The surface that this nanobody covers on D-dopachrome decarboxylase from Patellogastropoda, the true limpets, is formed by two helical stretches and their adjoining loops. It mixes nonpolar side chains with charged ones, mostly acidic. All structures here are models, and the changes in binding estimated from them have not been tested by experiment.

Target sequence: MPICVVHTSVKDEDIPEGFEKGMAEKVAEVLLKPLTNVTVIVHGGCRLYRKETTLPSCVVQLYSIGVFDAARNPTYTPPLIEFIRSQLKLAENRVVIHYREAEKYQFGQ

Starting nanobody: EVQLVESGGGLVRAGGSLRLSCAASLRSSSSTILASGWFRQDPGKEREFVAAINNNNGYTSYPDSVKGRFTISKDNARNAVYLQMNNLKPEDTAVYYCAVFVWDYRSKKLSNYWGQGTQVTVSS

The two are predicted to dock like this:
Amino acid sequence: MPICVVHTSVKDEDIPEGFEKGMAEKVAEVLLKPLTNVTVIVHGGCRLYRKETTLPSCVVQLYSIGVFDAARNPTYTPPLIEFIRSQLKLAENRVVIHYREAEKYQFGQ
Amino acid sequence: EVQLVESGGGLVRAGGSLRLSCAASLRSSSSTILASGWFRQDPGKEREFVAAINNNNGYTSYPDSVKGRFTISKDNARNAVYLQMNNLKPEDTAVYYCAVFVWDYRSKKLSNYWGQGTQVTVSS
Repeated sequence: MPICVVHTSVKDEDIPEGFEKGMAEKVAEVLLKPLTNVTVIVHGGCRLYRKETTLPSCVVQLYSIGVFDAARNPTYTPPLIEFIRSQLKLAENRVVIHYREAEKYQFGQ
Repeated sequence: EVQLVESGGGLVRAGGSLRLSCAASLRSSSSTILASGWFRQDPGKEREFVAAINNNNGYTSYPDSVKGRFTISKDNARNAVYLQMNNLKPEDTAVYYCAVFVWDYRSKKLSNYWGQGTQVTVSS
């Protein structure tokens, strides 16, 4: 059950329509998880300070079961960052992804 | 494009060992292999992660169900990936797939390549 929380200083009106769906599709593709199991939350207009500046940026918290570790995480990063940068018009080094390995018992429905 | 050739499956008694092999070839200069791995699948179920090796840093990864029994390795000279499976159990019975995850710098595309699968059967 991937949960993707996107925090960006890009204002809500500047976030492309359908970004949530596009992000869900990219997460499903990259993690090899069913799209039907992916949830995306987008917080625009955040006050973000990163690498000594408030220039536009994005922090992503990505939770999932059985996919995150030191061997695999670097393989997810290029496609996820490229999607986010292209959609949100962000410069290099303005996106960070915090991967959170989770257990099934930590999710309730 | 990547071509994958798998081998090494078969029938083995519980407690035995098998070594799976997967040879890969990469045909594009703008592409790089990010990671190689093994997955397994029973009919009608989703593929289960078994092992991965990161091509840049060499880190390996395993789920708890096989950790300590299975070892992934690679041979850079032959562009091959291996899965050594020791102390096999009946629950390890599955079709095993080699996978290669390729990033193309030019097209900005991630592509997942899968072998045809090799059957591993562990009898009690």

Residues are numbered sequentially along each chain, with no antibody numbering scheme. The starting nanobody, for now the best design so far, cannot be placed reliably on the target.

The first design combines Y59N in CDR2 with L110I in CDR3, and predicted affinity decreases. One swap replaces a ring with a small amide and the other moves a hydrocarbon branch, but with neither model settled on the target, contacts offer no explanation.

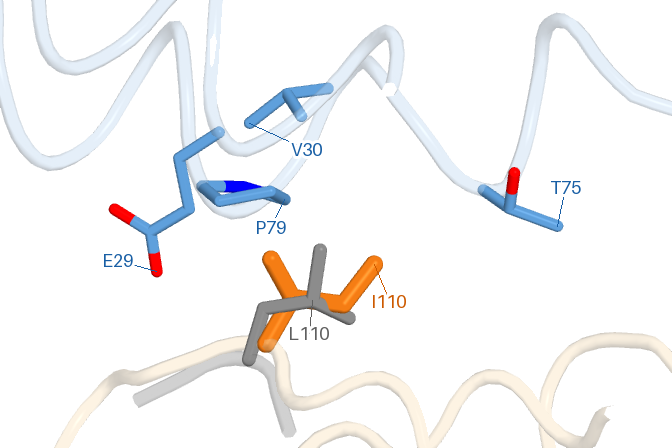
The L110I swap near target Glu29, Val30, Thr75 and Pro79, with the old side chain gray, the new one orange and target residues blue. Throughout, dashed lines are the polar contacts of just the one model drawn; the text follows the consensus of the predictions, so the two can differ.

With N54F in CDR2 and F101M in CDR3, predicted affinity decreases as well. Both new side chains are nonpolar, and the binding orientation remains uncertain, so neither swap can be singled out.

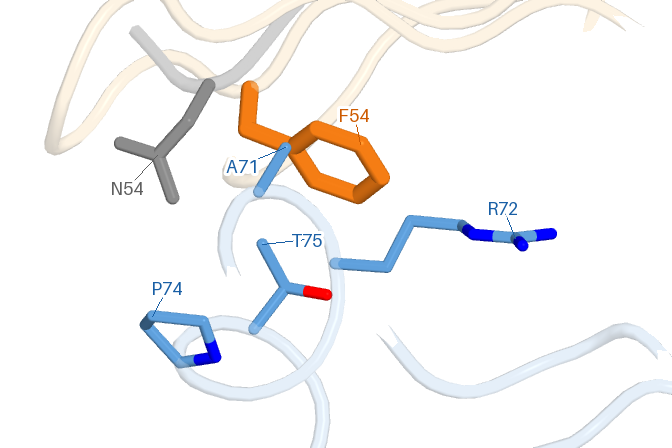
N54F beside target Ala71, Arg72, Pro74 and Thr75.

Pairing N56E in CDR2 with F101K increases predicted affinity. The nanobody now takes up a defined position, with its Lys101 hydrogen-bonded to the backbone of target Val30, while its Glu56 makes no lasting contact. A lysine amine can donate to a backbone carbonyl as phenylalanine cannot, although this pair does not separate the two effects. Both swaps are carried forward.

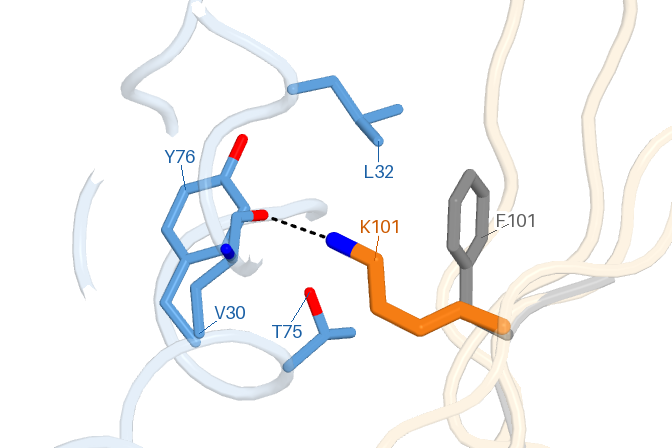
F101K with target Val30, Leu32, Thr75 and Tyr76.

K109D, in CDR3, brings a large increase in predicted affinity and is kept. Neither lysine nor aspartate touches the target steadily here, yet new packing appears elsewhere: binder Ala35 against target Thr75, Lys101 against Tyr76, and Leu110 against Glu29. The charge reversal may act indirectly, by altering how the loop sits.

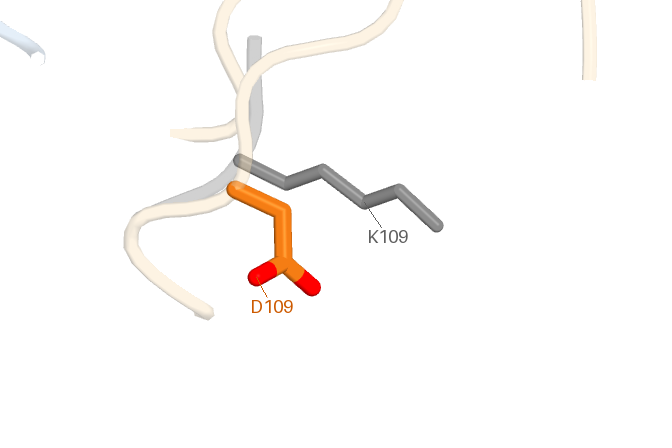
K109D, with no target residue close enough to draw.

When L34Y in CDR1 joins Y59R, predicted affinity decreases sharply. Binder Leu34 had rested on target Thr75, and Tyr59 on Ala70 and Ala71, but the variant has no dependable placement. Either a bulkier residue at 34 or a charge at 59 could be responsible.

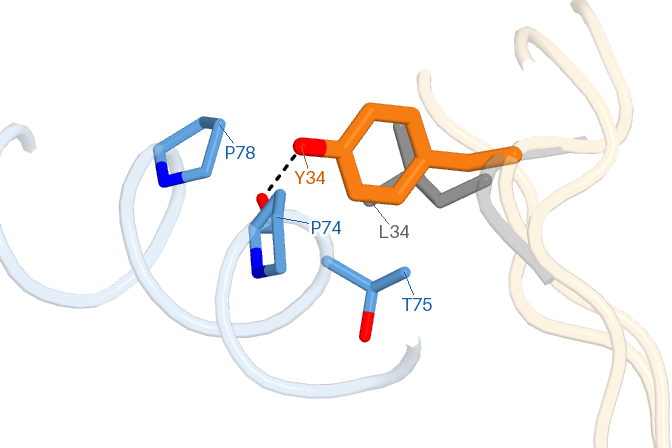
L34Y near target Pro74, Thr75 and Pro78.

The reversion K101F, on its own, greatly decreases predicted affinity. Lysine had bonded to the target's Val30 backbone and packed against Thr75 and Tyr76, whereas phenylalanine lies against Leu32. Binder Leu110 also leaves Glu29, and Asn112 loses its hydrogen bond to the Glu29 backbone and its contact with Leu32. Lysine's slender chain and polar tip appear to seat this whole stretch of CDR3.

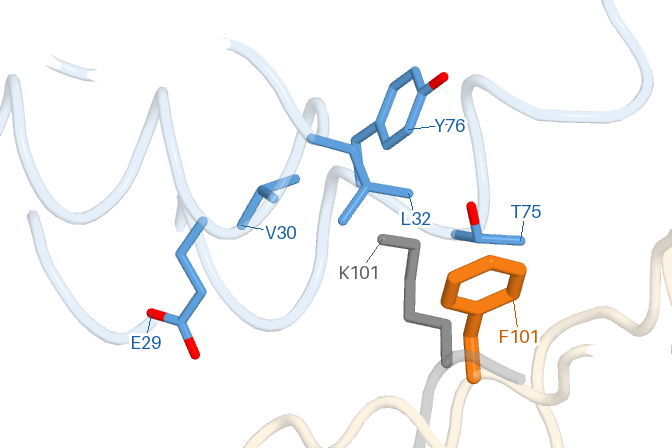
K101F among target Glu29, Val30, Leu32, Thr75 and Tyr76.

With Y59I, predicted affinity increases, and this becomes the best design so far. Tyrosine covered target Ala70 and Ala71, while isoleucine meets only Ala71, and binder Ser61 gives up its hydrogen bond and packing with Arg72. These losses do not explain the gain, but the aromatic ring seems dispensable.

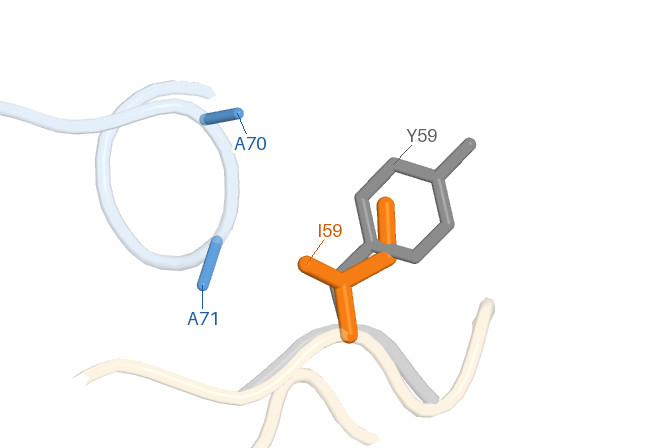
Y59I beside target Ala70 and Ala71.

N54S causes a steep decrease in predicted affinity. The binder's asparagine packed against target Ala71 and hydrogen-bonded to its backbone, and with serine the complex is no longer well defined. Serine is also polar but is shorter, so it probably cannot span the same gap.

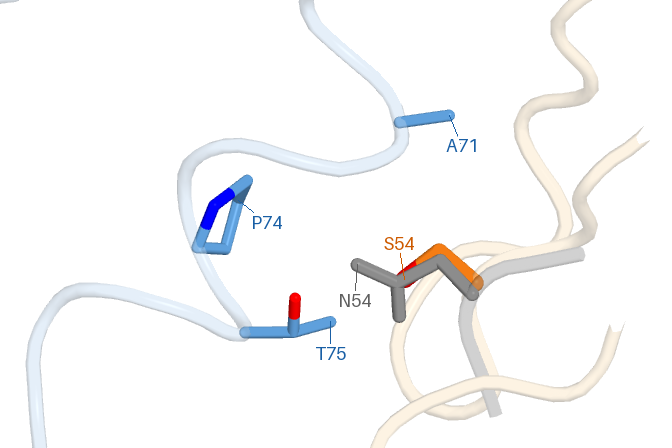
N54S near target Ala71, Pro74 and Thr75.

L34M together with S61T in CDR2 leaves predicted affinity essentially unchanged. Methionine takes over leucine's contact with target Thr75. Threonine preserves serine's hydrogen bond to Asp69 and adds packing against Asp69, Ala71 and Arg72. Each retains the chemistry of its predecessor, but the extra contact yields no net benefit, and neither swap is kept.

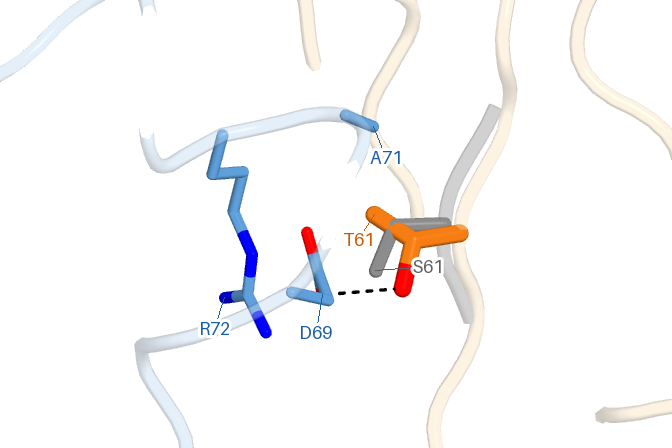
S61T with target Asp69, Ala71 and Arg72.

For L34Y alone, the decrease in predicted affinity is large. Leucine's fit against target Thr75 gives way to an uncertain binding position, so this swap is damaging even without Y59R. The site seems to accept a flexible aliphatic chain more readily than a broad, rigid ring.

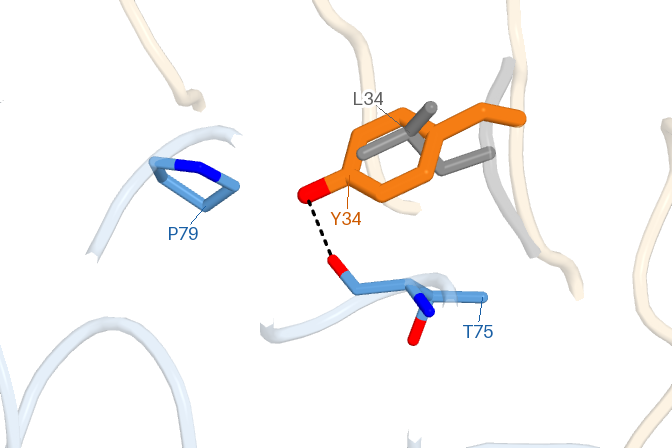
L34Y beside target Thr75 and Pro79.

Predicted affinity decreases markedly with W103I in CDR3. The binder's tryptophan lay across target Pro78, Pro79 and Glu82, and the isoleucine variant finds no reliable orientation. Proline rings pack well against aromatic faces, which suggests that a small branched group, though hydrophobic, cannot replace the indole.

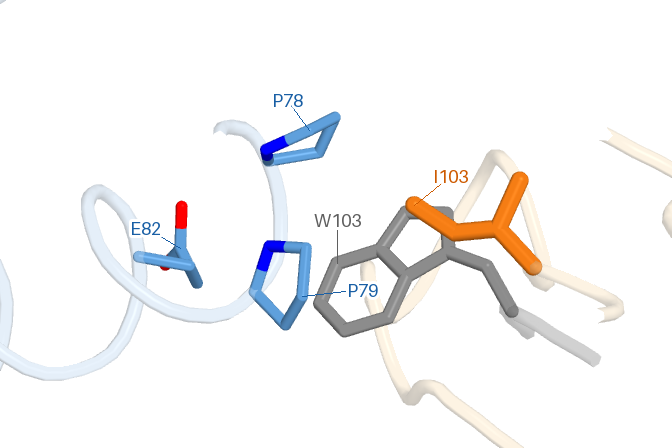
W103I facing target Pro78, Pro79 and Glu82.

Combining T60Y in CDR2 with L110K strongly decreases predicted affinity. Binder Thr60 only grazed target Ala71, whereas Leu110 nestled among Glu29, Val30 and Pro79. The variant cannot be positioned with confidence. A charge in leucine's largely nonpolar niche is a plausible cause, though the tyrosine may contribute.

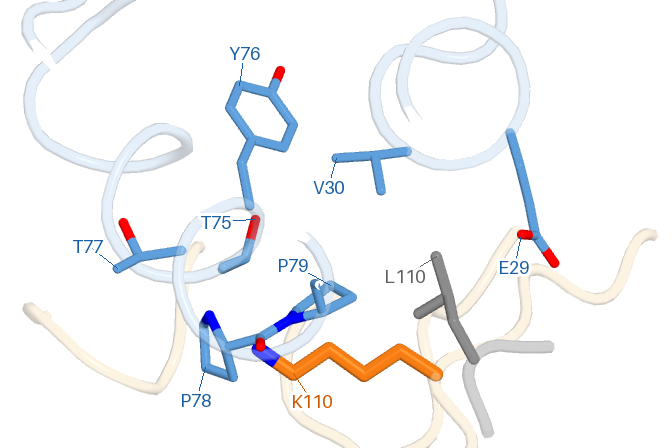
L110K laid onto the earlier design's pose, near target Glu29, Val30 and residues Thr75 to Pro79.

N55S in CDR2 with K101F gives a large decrease in predicted affinity. Binder residue 55 has no persistent contact in either form. Phenylalanine trades lysine's hold on target Val30, Thr75 and Tyr76 for a glancing touch on Leu32. Binder Ile59 gains Ala70, but Leu110 leaves Glu29 and Val30, and Asn112 loses its bond to the Glu29 backbone. The resemblance to K101F alone points to that swap.

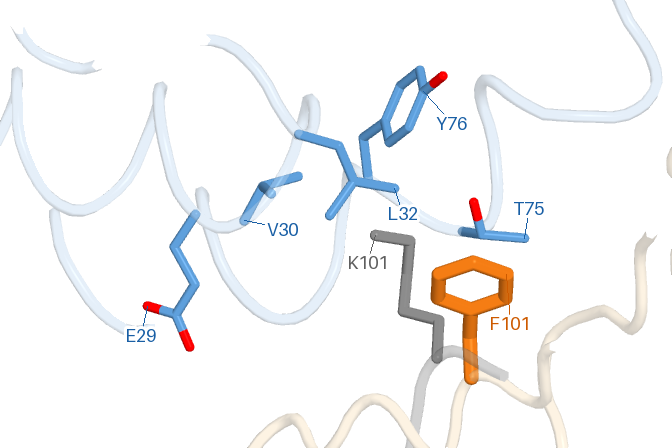
K101F with target Glu29, Val30, Leu32, Thr75 and Tyr76.

After L34N and S61F, predicted affinity decreases steeply. Binder Leu34 had packed on target Thr75 and Ser61 had bonded to Asp69, and the model now lacks a settled interface. A nonpolar contact has turned polar and a hydrogen-bond donor has turned nonpolar, and either mismatch might account for the loss.

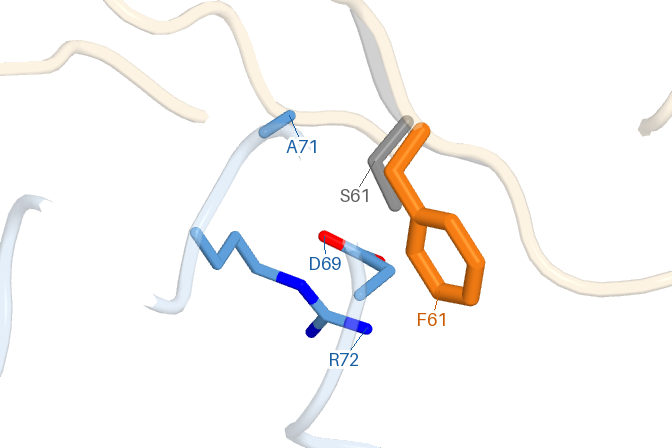
S61F laid onto the earlier design's pose, beside target Asp69, Ala71 and Arg72.

S61Y by itself decreases predicted affinity. Tyrosine packs against target Asp69 without making serine's hydrogen bond, and new contact between binder Ile59 and target Ala70 does not compensate. Its hydroxyl probably sits too far from the backbone to serve as those of serine and threonine do.

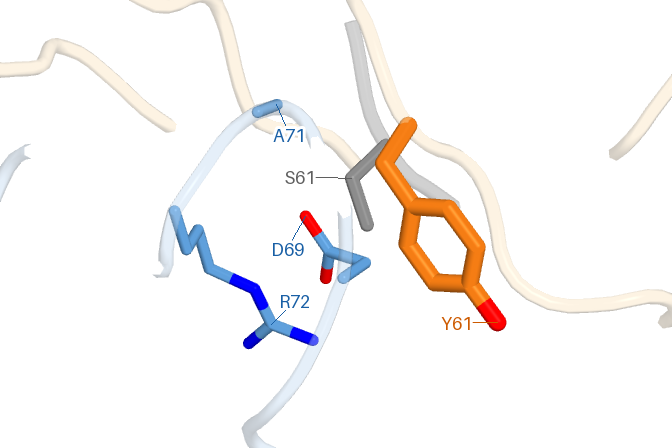
S61Y near target Asp69, Ala71 and Arg72.

The design with L34M and L110K shows a large decrease in predicted affinity. The two leucines had engaged target Thr75 and the patch of Glu29, Val30 and Pro79, respectively, and without them the placement is unreliable. Since Met34 was tolerated alongside Thr61, Lys110 is the likelier cause, despite its opposite charge to Glu29.

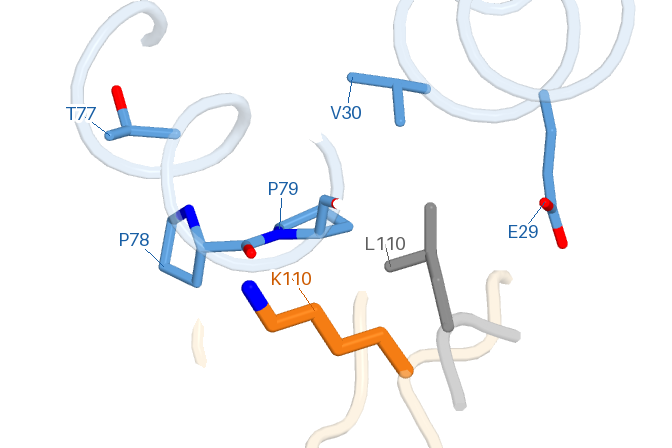
L110K laid onto the earlier design's pose, with target Glu29, Val30, Thr77, Pro78 and Pro79.

I59K with V102E in CDR3 increases predicted affinity, and both swaps enter the best design so far. Lysine packs on target Ala71 as isoleucine did, and binder residue 102 remains without steady contact. Binder Ser61 regains its hydrogen bond and packing with Arg72, while Asn54 shifts its packing from Ala71 to Thr75. CDR2 seems to settle differently, but the credit cannot be divided between the swaps.

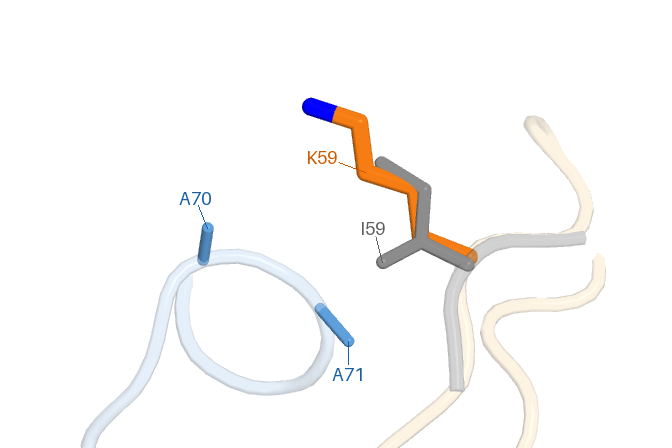
I59K beside target Ala70 and Ala71.

Making L34G and N54S together decreases predicted affinity by a wide margin. Both original residues packed on target Thr75, and Asn54 also bonded to the Ala71 backbone. Glycine now only skims Thr75, and serine only skims Ala71. Binder Ala35 loses Thr75 and Ser61 loses Arg72, suggesting that the shortened residues loosen their neighbors too.

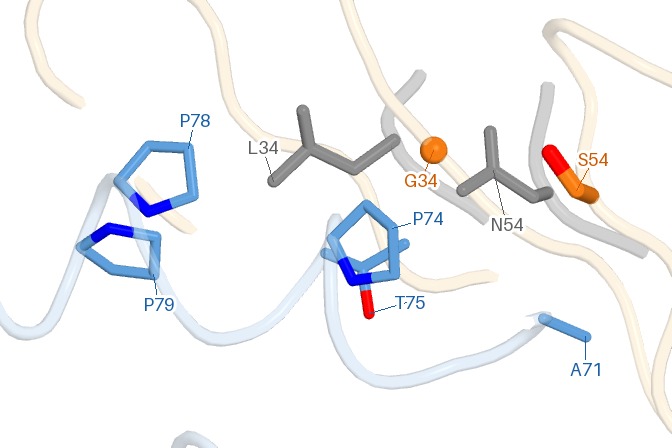
N54S and L34G near target Ala71, Pro74, Thr75, Pro78 and Pro79.

The best design overall differs from the start by N56E, Y59K, F101K, V102E and K109D. Its predicted affinity is far higher, and its interface is modeled with confidence.

Its sequence is: EVQLVESGGGLVRAGGSLRLSCAASLRSSSSTILASGWFRQDPGKEREFVAAINNENGKTSYPDSVKGRFTISKDNARNAVYLQMNNLKPEDTAVYYCAVKEWDYRSKDLSNYWGQGTQVTVSS

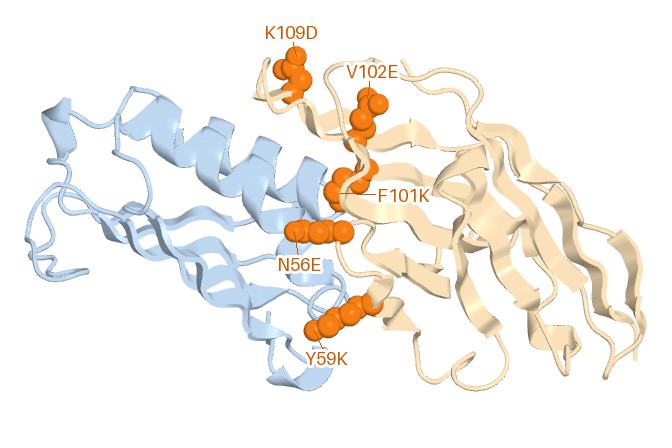
The whole final complex, with the target pale blue, the binder pale orange and side chains that differ from the start as orange spheres.

On this target, the predictions favor well-placed hydrogen bonds set among closely fitted nonpolar contacts. In CDR3, they favor lysine at binder position 101 to reach the target's Val30 backbone, tryptophan at 103 over Pro78 and Pro79, and leucine at 110 against Glu29, Val30 and Pro79. In CDR1 and CDR2, they favor a medium-sized aliphatic residue at 34 against Thr75, asparagine at 54 for the Ala71 backbone, and a small hydroxyl residue at 61 for Asp69. Position 59 accepts isoleucine or lysine against Ala71.

Away from direct contact, aspartate at 109 is favored, while the glutamates at 56 and 102 appear only in paired swaps. The model also uses binder residues that were never varied: Phe39, Asn112 and Trp114 meet target Leu32, Phe49 and Ala52 meet Arg72, and Lys108 meets Glu82.

The predictions argue against aromatic rings at binder positions 34, 61 and 101, against serine at 54 or isoleucine at 103, and probably against lysine at 110. Added bulk or hydrophobicity is a poor guide here, especially where it displaces a side chain that can reach a hydrogen-bonding partner.